# Redesigning a minibinder against a Rhodobacterales acyl-CoA thioesterase

Target, an acyl-CoA thioesterase from Rhodobacterales: MTIYKLHLQVLCHHCDATGIVHFPRYSEMAMHVVESWFDEALDWSFARMIGGESASVPVVRCDAEYPRASRLGDHLVWRLSVQRIGRSAIDLDLAATCGGEARVKMALTLVLSDLDVIRPRHWPEGVRARMADYLSGAFQG

Starting minibinder: DEVYFKFRIYSGGKDQNQLLDNMLLVDKLYREITPDGKYVSKKEQKELDKLIDELNEKNKKIFEKLVKD

Structure prediction before any mutation:
Amino acid sequence: MTIYKLHLQVLCHHCDATGIVHFPRYSEMAMHVVESWFDEALDWSFARMIGGESASVPVVRCDAEYPRASRLGDHLVWRLSVQRIGRSAIDLDLAATCGGEARVKMALTLVLSDLDVIRPRHWPEGVRARMADYLSGAFQG
Amino acid sequence: DEVYFKFRIYSGGKDQNQLLDNMLLVDKLYREITPDGKYVSKKEQKELDKLIDELNEKNKKIFEKLVKD
């Protein structure tokens, strides 16, 4: 079992005027992690998926929880693991910590779909196989 | 002080960019309940949940169809 990790620093554009992360900006970081995971771990970049294969991965469900605020300059460690792999869907768990403290937890369901019309496609077998390396029953803290 | 709130939101999907748009919509609802964003009481969390249920009404059915297959 593997956990995908990415370090992202809280930057000014993530924050309100007082230097506190405006919570929707965690989703930009989360999608950065997801996109990076597809490219680096699955060998299937969004550029190739969208531009080369006319497909995308809309997020159709998001559970989000914000235990504690993050501040400008904080170094966040994002962790991604896979909860479930369907034929056309995947459930991902993401969490970010700063100094070991939980700052955001997200559960996402993505569906592989045609680009112009929501019509599910099956995961390519190679991609599905690489997703399985990240299967977990829970995040490791 | 800790800031704690949580929610679930469904989307009919459109593309990989829709998540931020959905979160900005939730943020609008959140700010109507707690403009400073520092605390969410149990009462405020329930109020947020009701507003989010209204957003979810159509999209939950779409979600269920998409993930069944």

All structures and binding effects described here were computed, not measured.

## The second helix and the loop after the strand

The first variant was Phe63Tyr, in the binder's second helix, where Phe63 rested on the target's Val60, Arg61 and Thr109. There was reason to expect binding neither stronger nor weaker. Tyrosine kept the same partners, so its hydroxyl apparently added little. The starting design remained the reference.

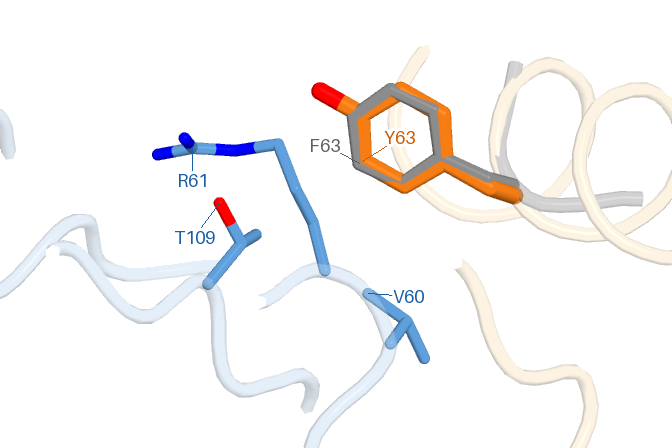
Phe63Tyr beside the target's Val60, Arg61 and Thr109, with the old side chain gray, the new one orange and target residues blue. In every panel, a dashed line is a polar contact in that particular model; the discussion ignores those that don't recur across predictions.

Lys14Pro/Gln16Asn changed a loop lysine that grazed the target's Pro58, Leu115 and Ile118, and a glutamine that lay against its Phe46. The pair was predicted to be unfavorable for binding. Pro14 settled against the target's Leu115, Val117 and Ile118, but the shorter Asn16 lost Phe46, and the binder's Ser11 no longer leaned on Val60. Those losses may have outweighed the gain.

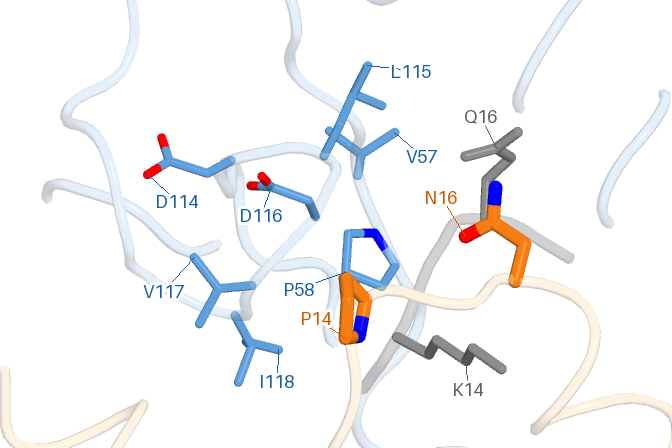
Lys14Pro/Gln16Asn near the target's Val57, Pro58, Leu115, Val117 and Ile118.

## The strand and its surroundings

Next came Phe7Leu/Leu20Tyr/Lys38Phe. Phe7 touched the target's Phe23, Ala64 and Tyr66, Leu20 met its Pro24 and Glu28, and Lys38 had no steady partner. With these substitutions, predicted affinity slipped. Leu7 kept the backbone hydrogen bond to Ala64 but lost Phe23, Tyr20 traded Glu28 for Arg25, and Phe38 reached the target's Ala69. Losing the ring-to-ring contact at position 7 was one plausible cost.

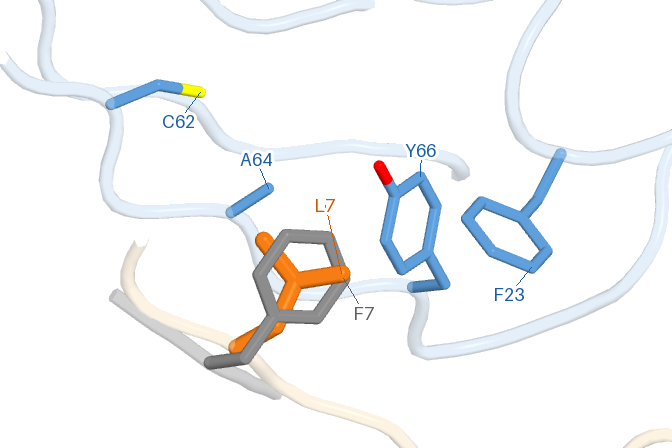
Phe7Leu among the target's Phe23, Ala64 and Tyr66.

In Ser11Lys/Leu19Gln, the original serine shared a backbone hydrogen bond with the target's Val60, and the leucine nestled among its Ser27, Met31, Val59 and Cys62. Predicted affinity afterward was sharply reduced. Lys11 kept the bond and reached the target's Pro58 and Ile118, but Gln19 retained only Val59, and the binder's Leu20 lost its partners. A polar amide probably suited this largely nonpolar patch poorly.

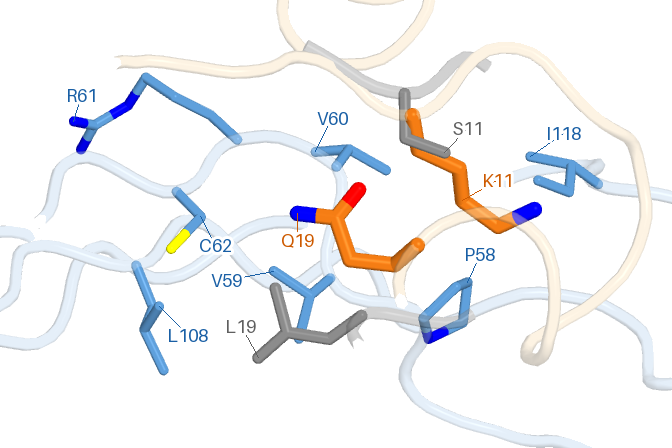
Ser11Lys/Leu19Gln near the target's Pro58, Val59, Val60, Cys62 and Ile118.

Lys14Ile replaced only the loop lysine that brushed the target's Pro58, Leu115 and Ile118. In this variant, the binder's modelled hold was weaker. Isoleucine fitted against the target's Pro58, Val117 and Ile118, so the contacts did not explain the loss.

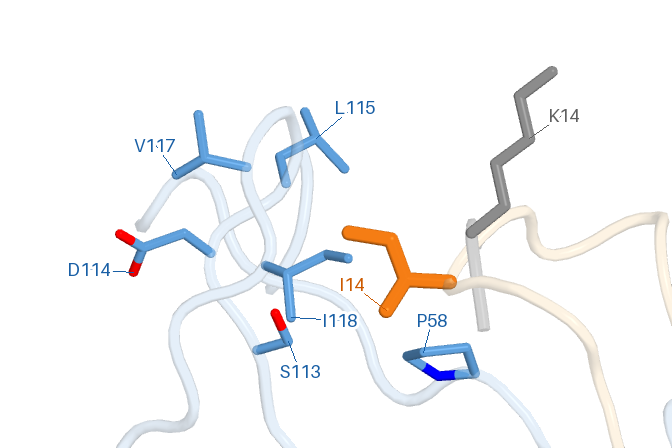
Lys14Ile beside the target's Pro58, Val117 and Ile118.

## The first helix and the loop beyond it

Met23Ile/Lys38Phe altered a methionine touching the target's Pro24 and Cys62, along with the unpartnered Lys38. Against the reference, its predicted binding was stronger. Ile23 lay on the target's Phe23 and Pro24, while Phe38 met Ala69. Added nonpolar contact may have helped, though neither substitution was tested alone. This variant became the reference.

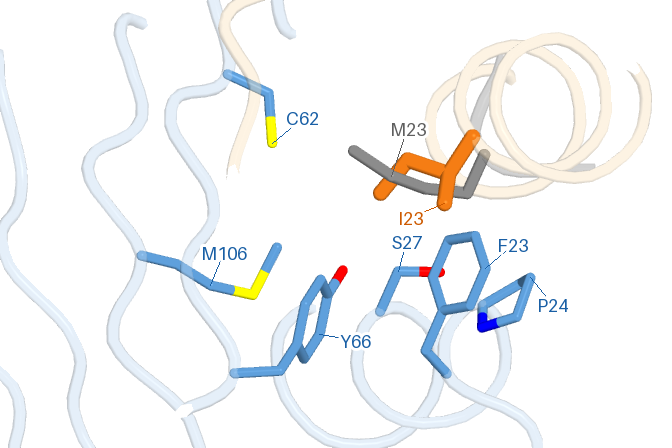
Met23Ile near the target's Phe23, Pro24 and Cys62.

Phe38Tyr/Phe63Met changed the rings resting on the target's Ala69 and on its Val60, Arg61 and Thr109, respectively. There was reason to expect weaker binding. Tyr38 shifted to the target's Ile20, and Met63 held only Val60, suggesting that a flexible chain covered this surface less well than a ring.

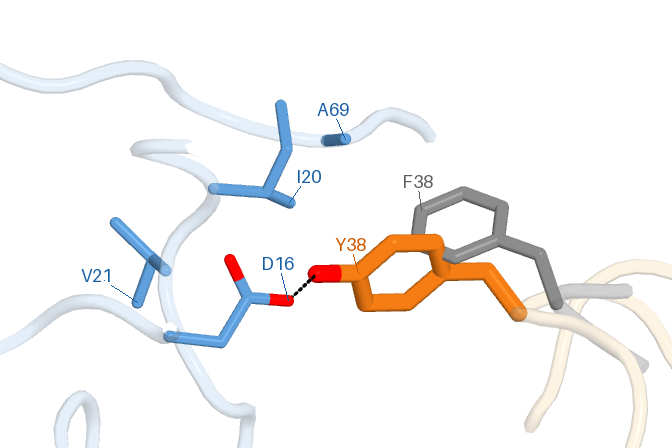
Phe38Tyr near the target's Ile20 and Ala69.

Asp27Phe replaced an aspartate that hydrogen-bonded to the target's His22 and also touched its Phe23 and Pro24. The substitution was computed to be unfavorable. Phenylalanine kept those neighbors but could not form the hydrogen bond, a possible cost in this background. The binder's Gln16 also left the target's Phe46, and Leu19 left Ser27.

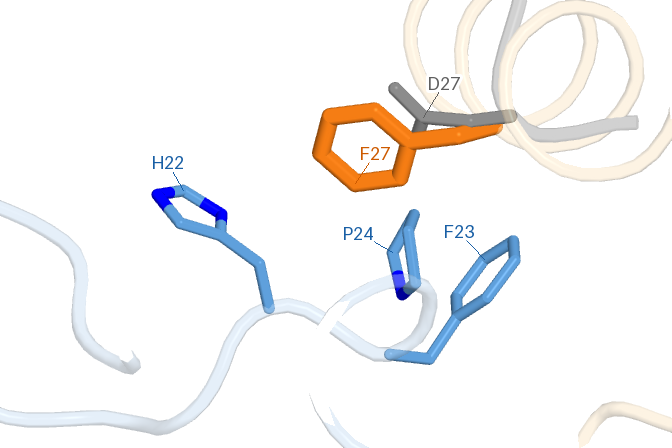
Asp27Phe against the target's His22, Phe23 and Pro24.

## Along the strand and its flanks

In Tyr4Phe/Asp15Ile/Phe63Leu, the old Tyr4 touched the target's Tyr66 and shared a backbone hydrogen bond with it. Asp15 skimmed its Ser56, Pro58 and Val59, and Phe63 covered Val60, Arg61 and Thr109. Predicted affinity fell steeply. Phe4 preserved the tyrosine's contacts and Ile15 stayed peripheral, but Leu63 reached only Val60, again hinting that position 63 needed a ring.

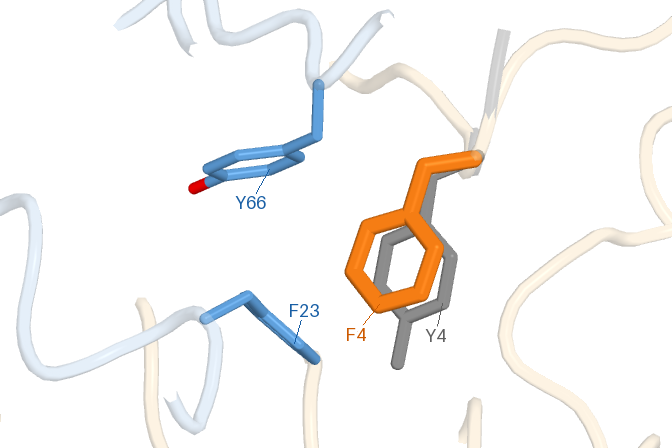
Tyr4Phe beside the target's Phe23 and Tyr66.

Arg8His/Ile9Met changed the strand itself. Arg8 formed a salt bridge with the target's Asp63, despite sitting near the like-charged Arg61, and Ile9 paired its backbone with Cys62. Computed affinity was greatly reduced. Met9 kept the pairing, but His8 offered Asp63 a hydrogen bond in place of the salt bridge, and the binder's Leu20 lost the target's Pro24 and Glu28. Either loss could have mattered.

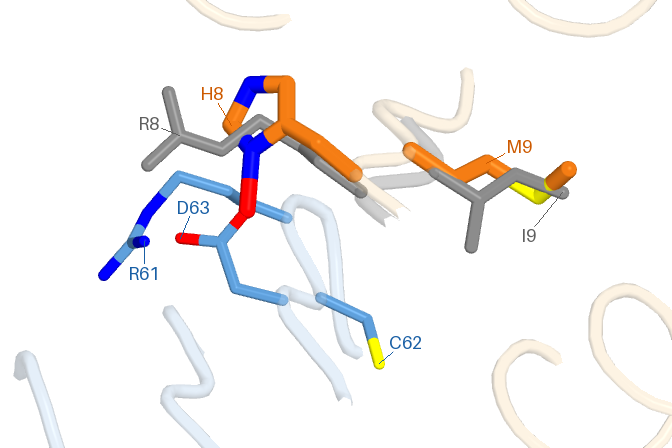
Arg8His/Ile9Met opposite the target's Arg61, Cys62 and Asp63.

## The face toward the target's His22

Asp1Gln/Lys14Met/Asp27Tyr replaced the free-standing Asp1, the loosely touching Lys14, and Asp27, the hydrogen-bond partner of the target's His22. The binder's predicted hold was much weaker. Gln1 found no partner, Met14 met the target's Pro58, Val111, Ser113 and Ile118, and Tyr27 touched His22 without the bond. The binder's Gln16 also lost the target's Phe46 and Val57, so the cost may have been spread across several sites.

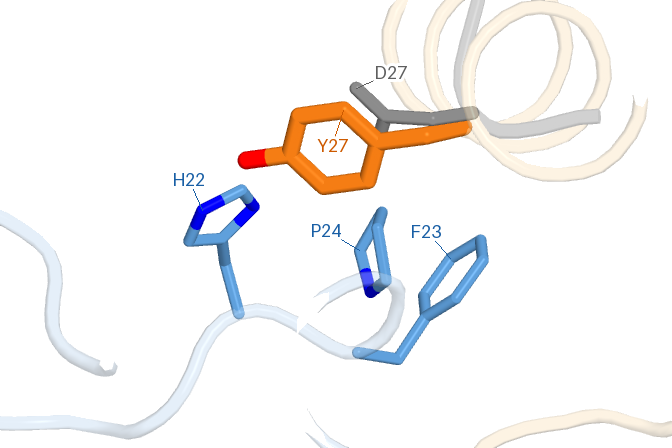
Asp27Tyr against the target's His22, Phe23 and Pro24.

In Tyr4Ala/Gln16Asn/Asp27Phe, the outgoing residues were Tyr4, paired with the target's Tyr66; Gln16, resting on its Phe46 and Val57; and Asp27, bonded to its His22. Compared with the reference, predicted binding was stronger. Ala4 made only glancing contact, Asn16 hydrogen-bonded to the backbone of the target's Val59, and Phe27 covered His22, Phe23 and Pro24. The binder's Tyr39 also gained a hydrogen bond to the backbone of the target's Pro67.

Asp27Phe had fared worse alone, as had Gln16Asn alongside Lys14Pro, so their effects probably depended on context. The new backbone bonds may have helped, but no single substitution could be credited. All three were carried forward in the new reference.

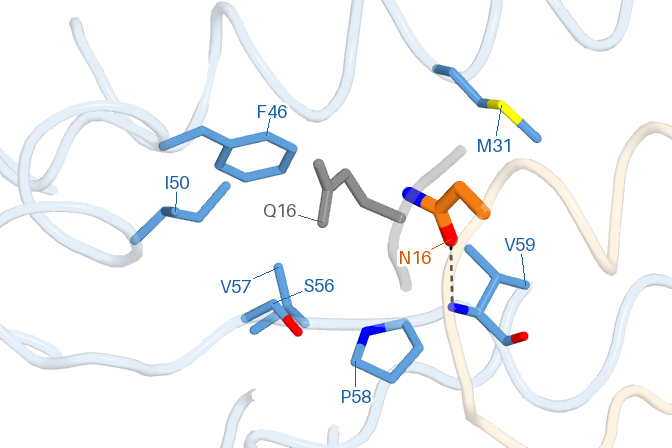
Gln16Asn near the target's Met31, Phe46, Val57 and Val59.

## Across the target's strand

Lys6Ile/Phe7Lys replaced a lysine lying along the target's Glu65 and the ring set among its Phe23, Ala64 and Tyr66. There was reason to expect far weaker binding. The variant could not be placed reliably on the target, leaving its contacts unknown. A charge in that aromatic cluster was a plausible cause.

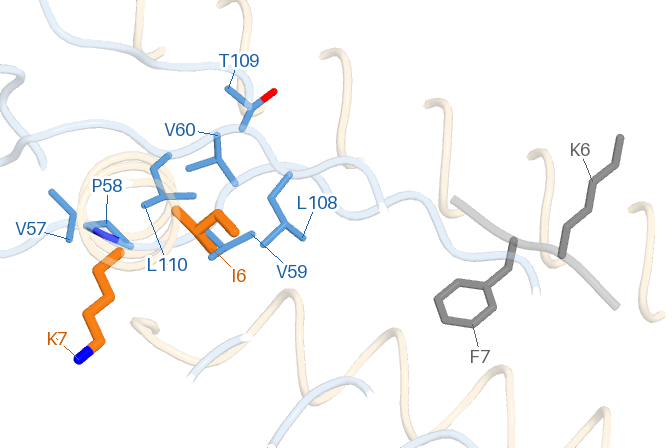
Lys6Ile/Phe7Lys laid onto the earlier design's pose, with the target's Val57, Pro58, Val59 and Val60 among the residues drawn.

Arg8Tyr/Ile23Val/Leu66Phe changed the salt-bridge partner of the target's Asp63, the isoleucine on its Phe23 and Pro24, and the leucine on its Ile118 and Pro120. The combination was predicted to be highly unfavorable. Again, no trustworthy binding arrangement emerged. Tyrosine could not supply arginine's charge, but the smaller Val23 or bulkier Phe66 might also have been responsible.

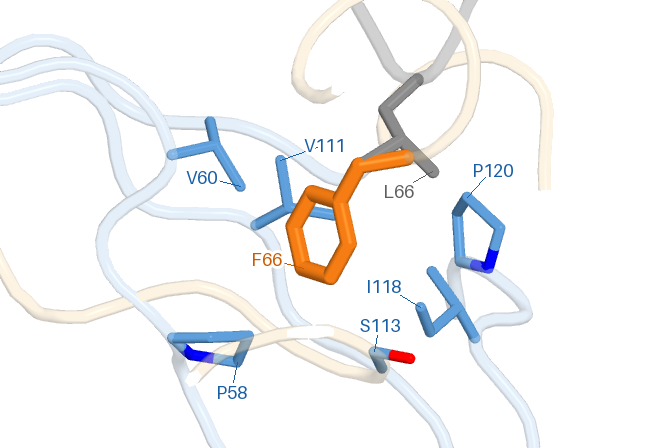
Leu66Phe laid onto the earlier design's pose, near the target's Val60, Ile118 and Pro120.

In Phe38Ser/Phe63Tyr, the old Phe38 had by now spread across the target's Tyr66, Arg68 and Ala69, while Phe63 still covered Val60, Arg61 and Thr109. Predicted affinity dropped sharply. Tyr63 kept its partners, whereas Ser38 had none. Since Phe63Tyr alone had been neutral in the starting design, losing the ring at position 38 was the likelier cause.

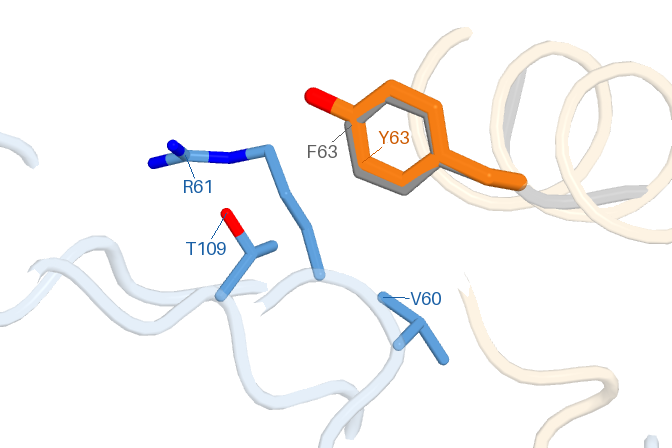
Phe63Tyr beside the target's Val60, Arg61 and Thr109.

Leu19Phe replaced a first-helix leucine that, in this reference, touched only the target's Val59. Predicted affinity improved. Phe19 reached the target's Ser27, Met31, Val59 and Cys62, and the binder's Ile23 also gained Ser27. The larger ring probably filled space that leucine had left open, and the substitution was kept.

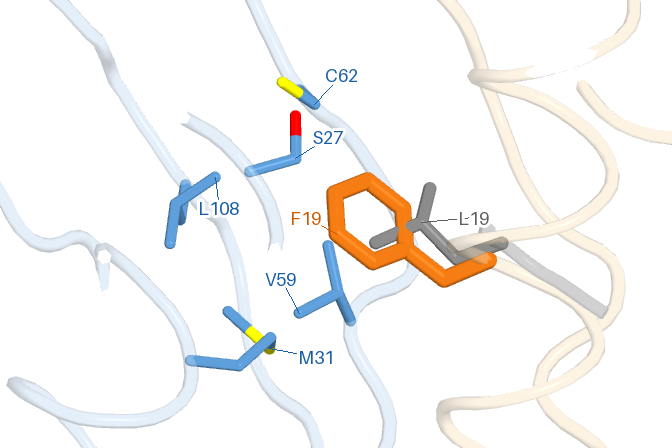
Leu19Phe among the target's Ser27, Met31, Val59 and Cys62.

## The whole interface

The best design carried Tyr4Ala/Gln16Asn/Leu19Phe/Met23Ile/Asp27Phe/Lys38Phe. It was predicted to bind far better than the starting design, with a confidently modelled interface.

Final sequence: DEVAFKFRIYSGGKDNNQFLDNILLVFKLYREITPDGFYVSKKEQKELDKLIDELNEKNKKIFEKLVKD

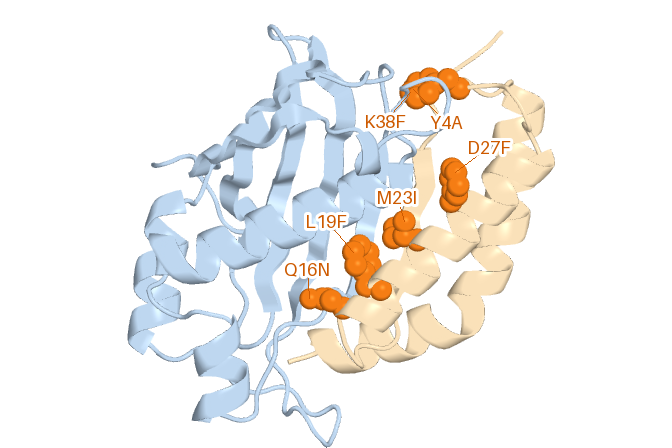
The final complex, with the target pale blue, the binder pale orange and side chains that differ from the start as orange spheres.

The predictions favored a binder that paired its backbone with the target's Val60, Cys62, Ala64 and Tyr66, with Phe7 in the aromatic cluster and a positive Arg8 facing Asp63. Around that strand, they favored phenylalanine at binder position 19 for the Met31 and Val59 patch, phenylalanine at 38 beside Tyr66 and Ala69, and an aromatic ring at 63 over Val60, Arg61 and Thr109. Ile23 on the target's Phe23 and Pro24 belonged to an improved pair, while Ala4, Asn16 and Phe27 were supported only as a set.

Though mostly from combined substitutions, the predictions argued against polar residues at binder positions 7, 19 and 38, losing the charge at 8, and giving up the ring at 7 or 63. They also disfavored nonpolar replacements for Lys14, where closer contact with the target never brought better predicted binding.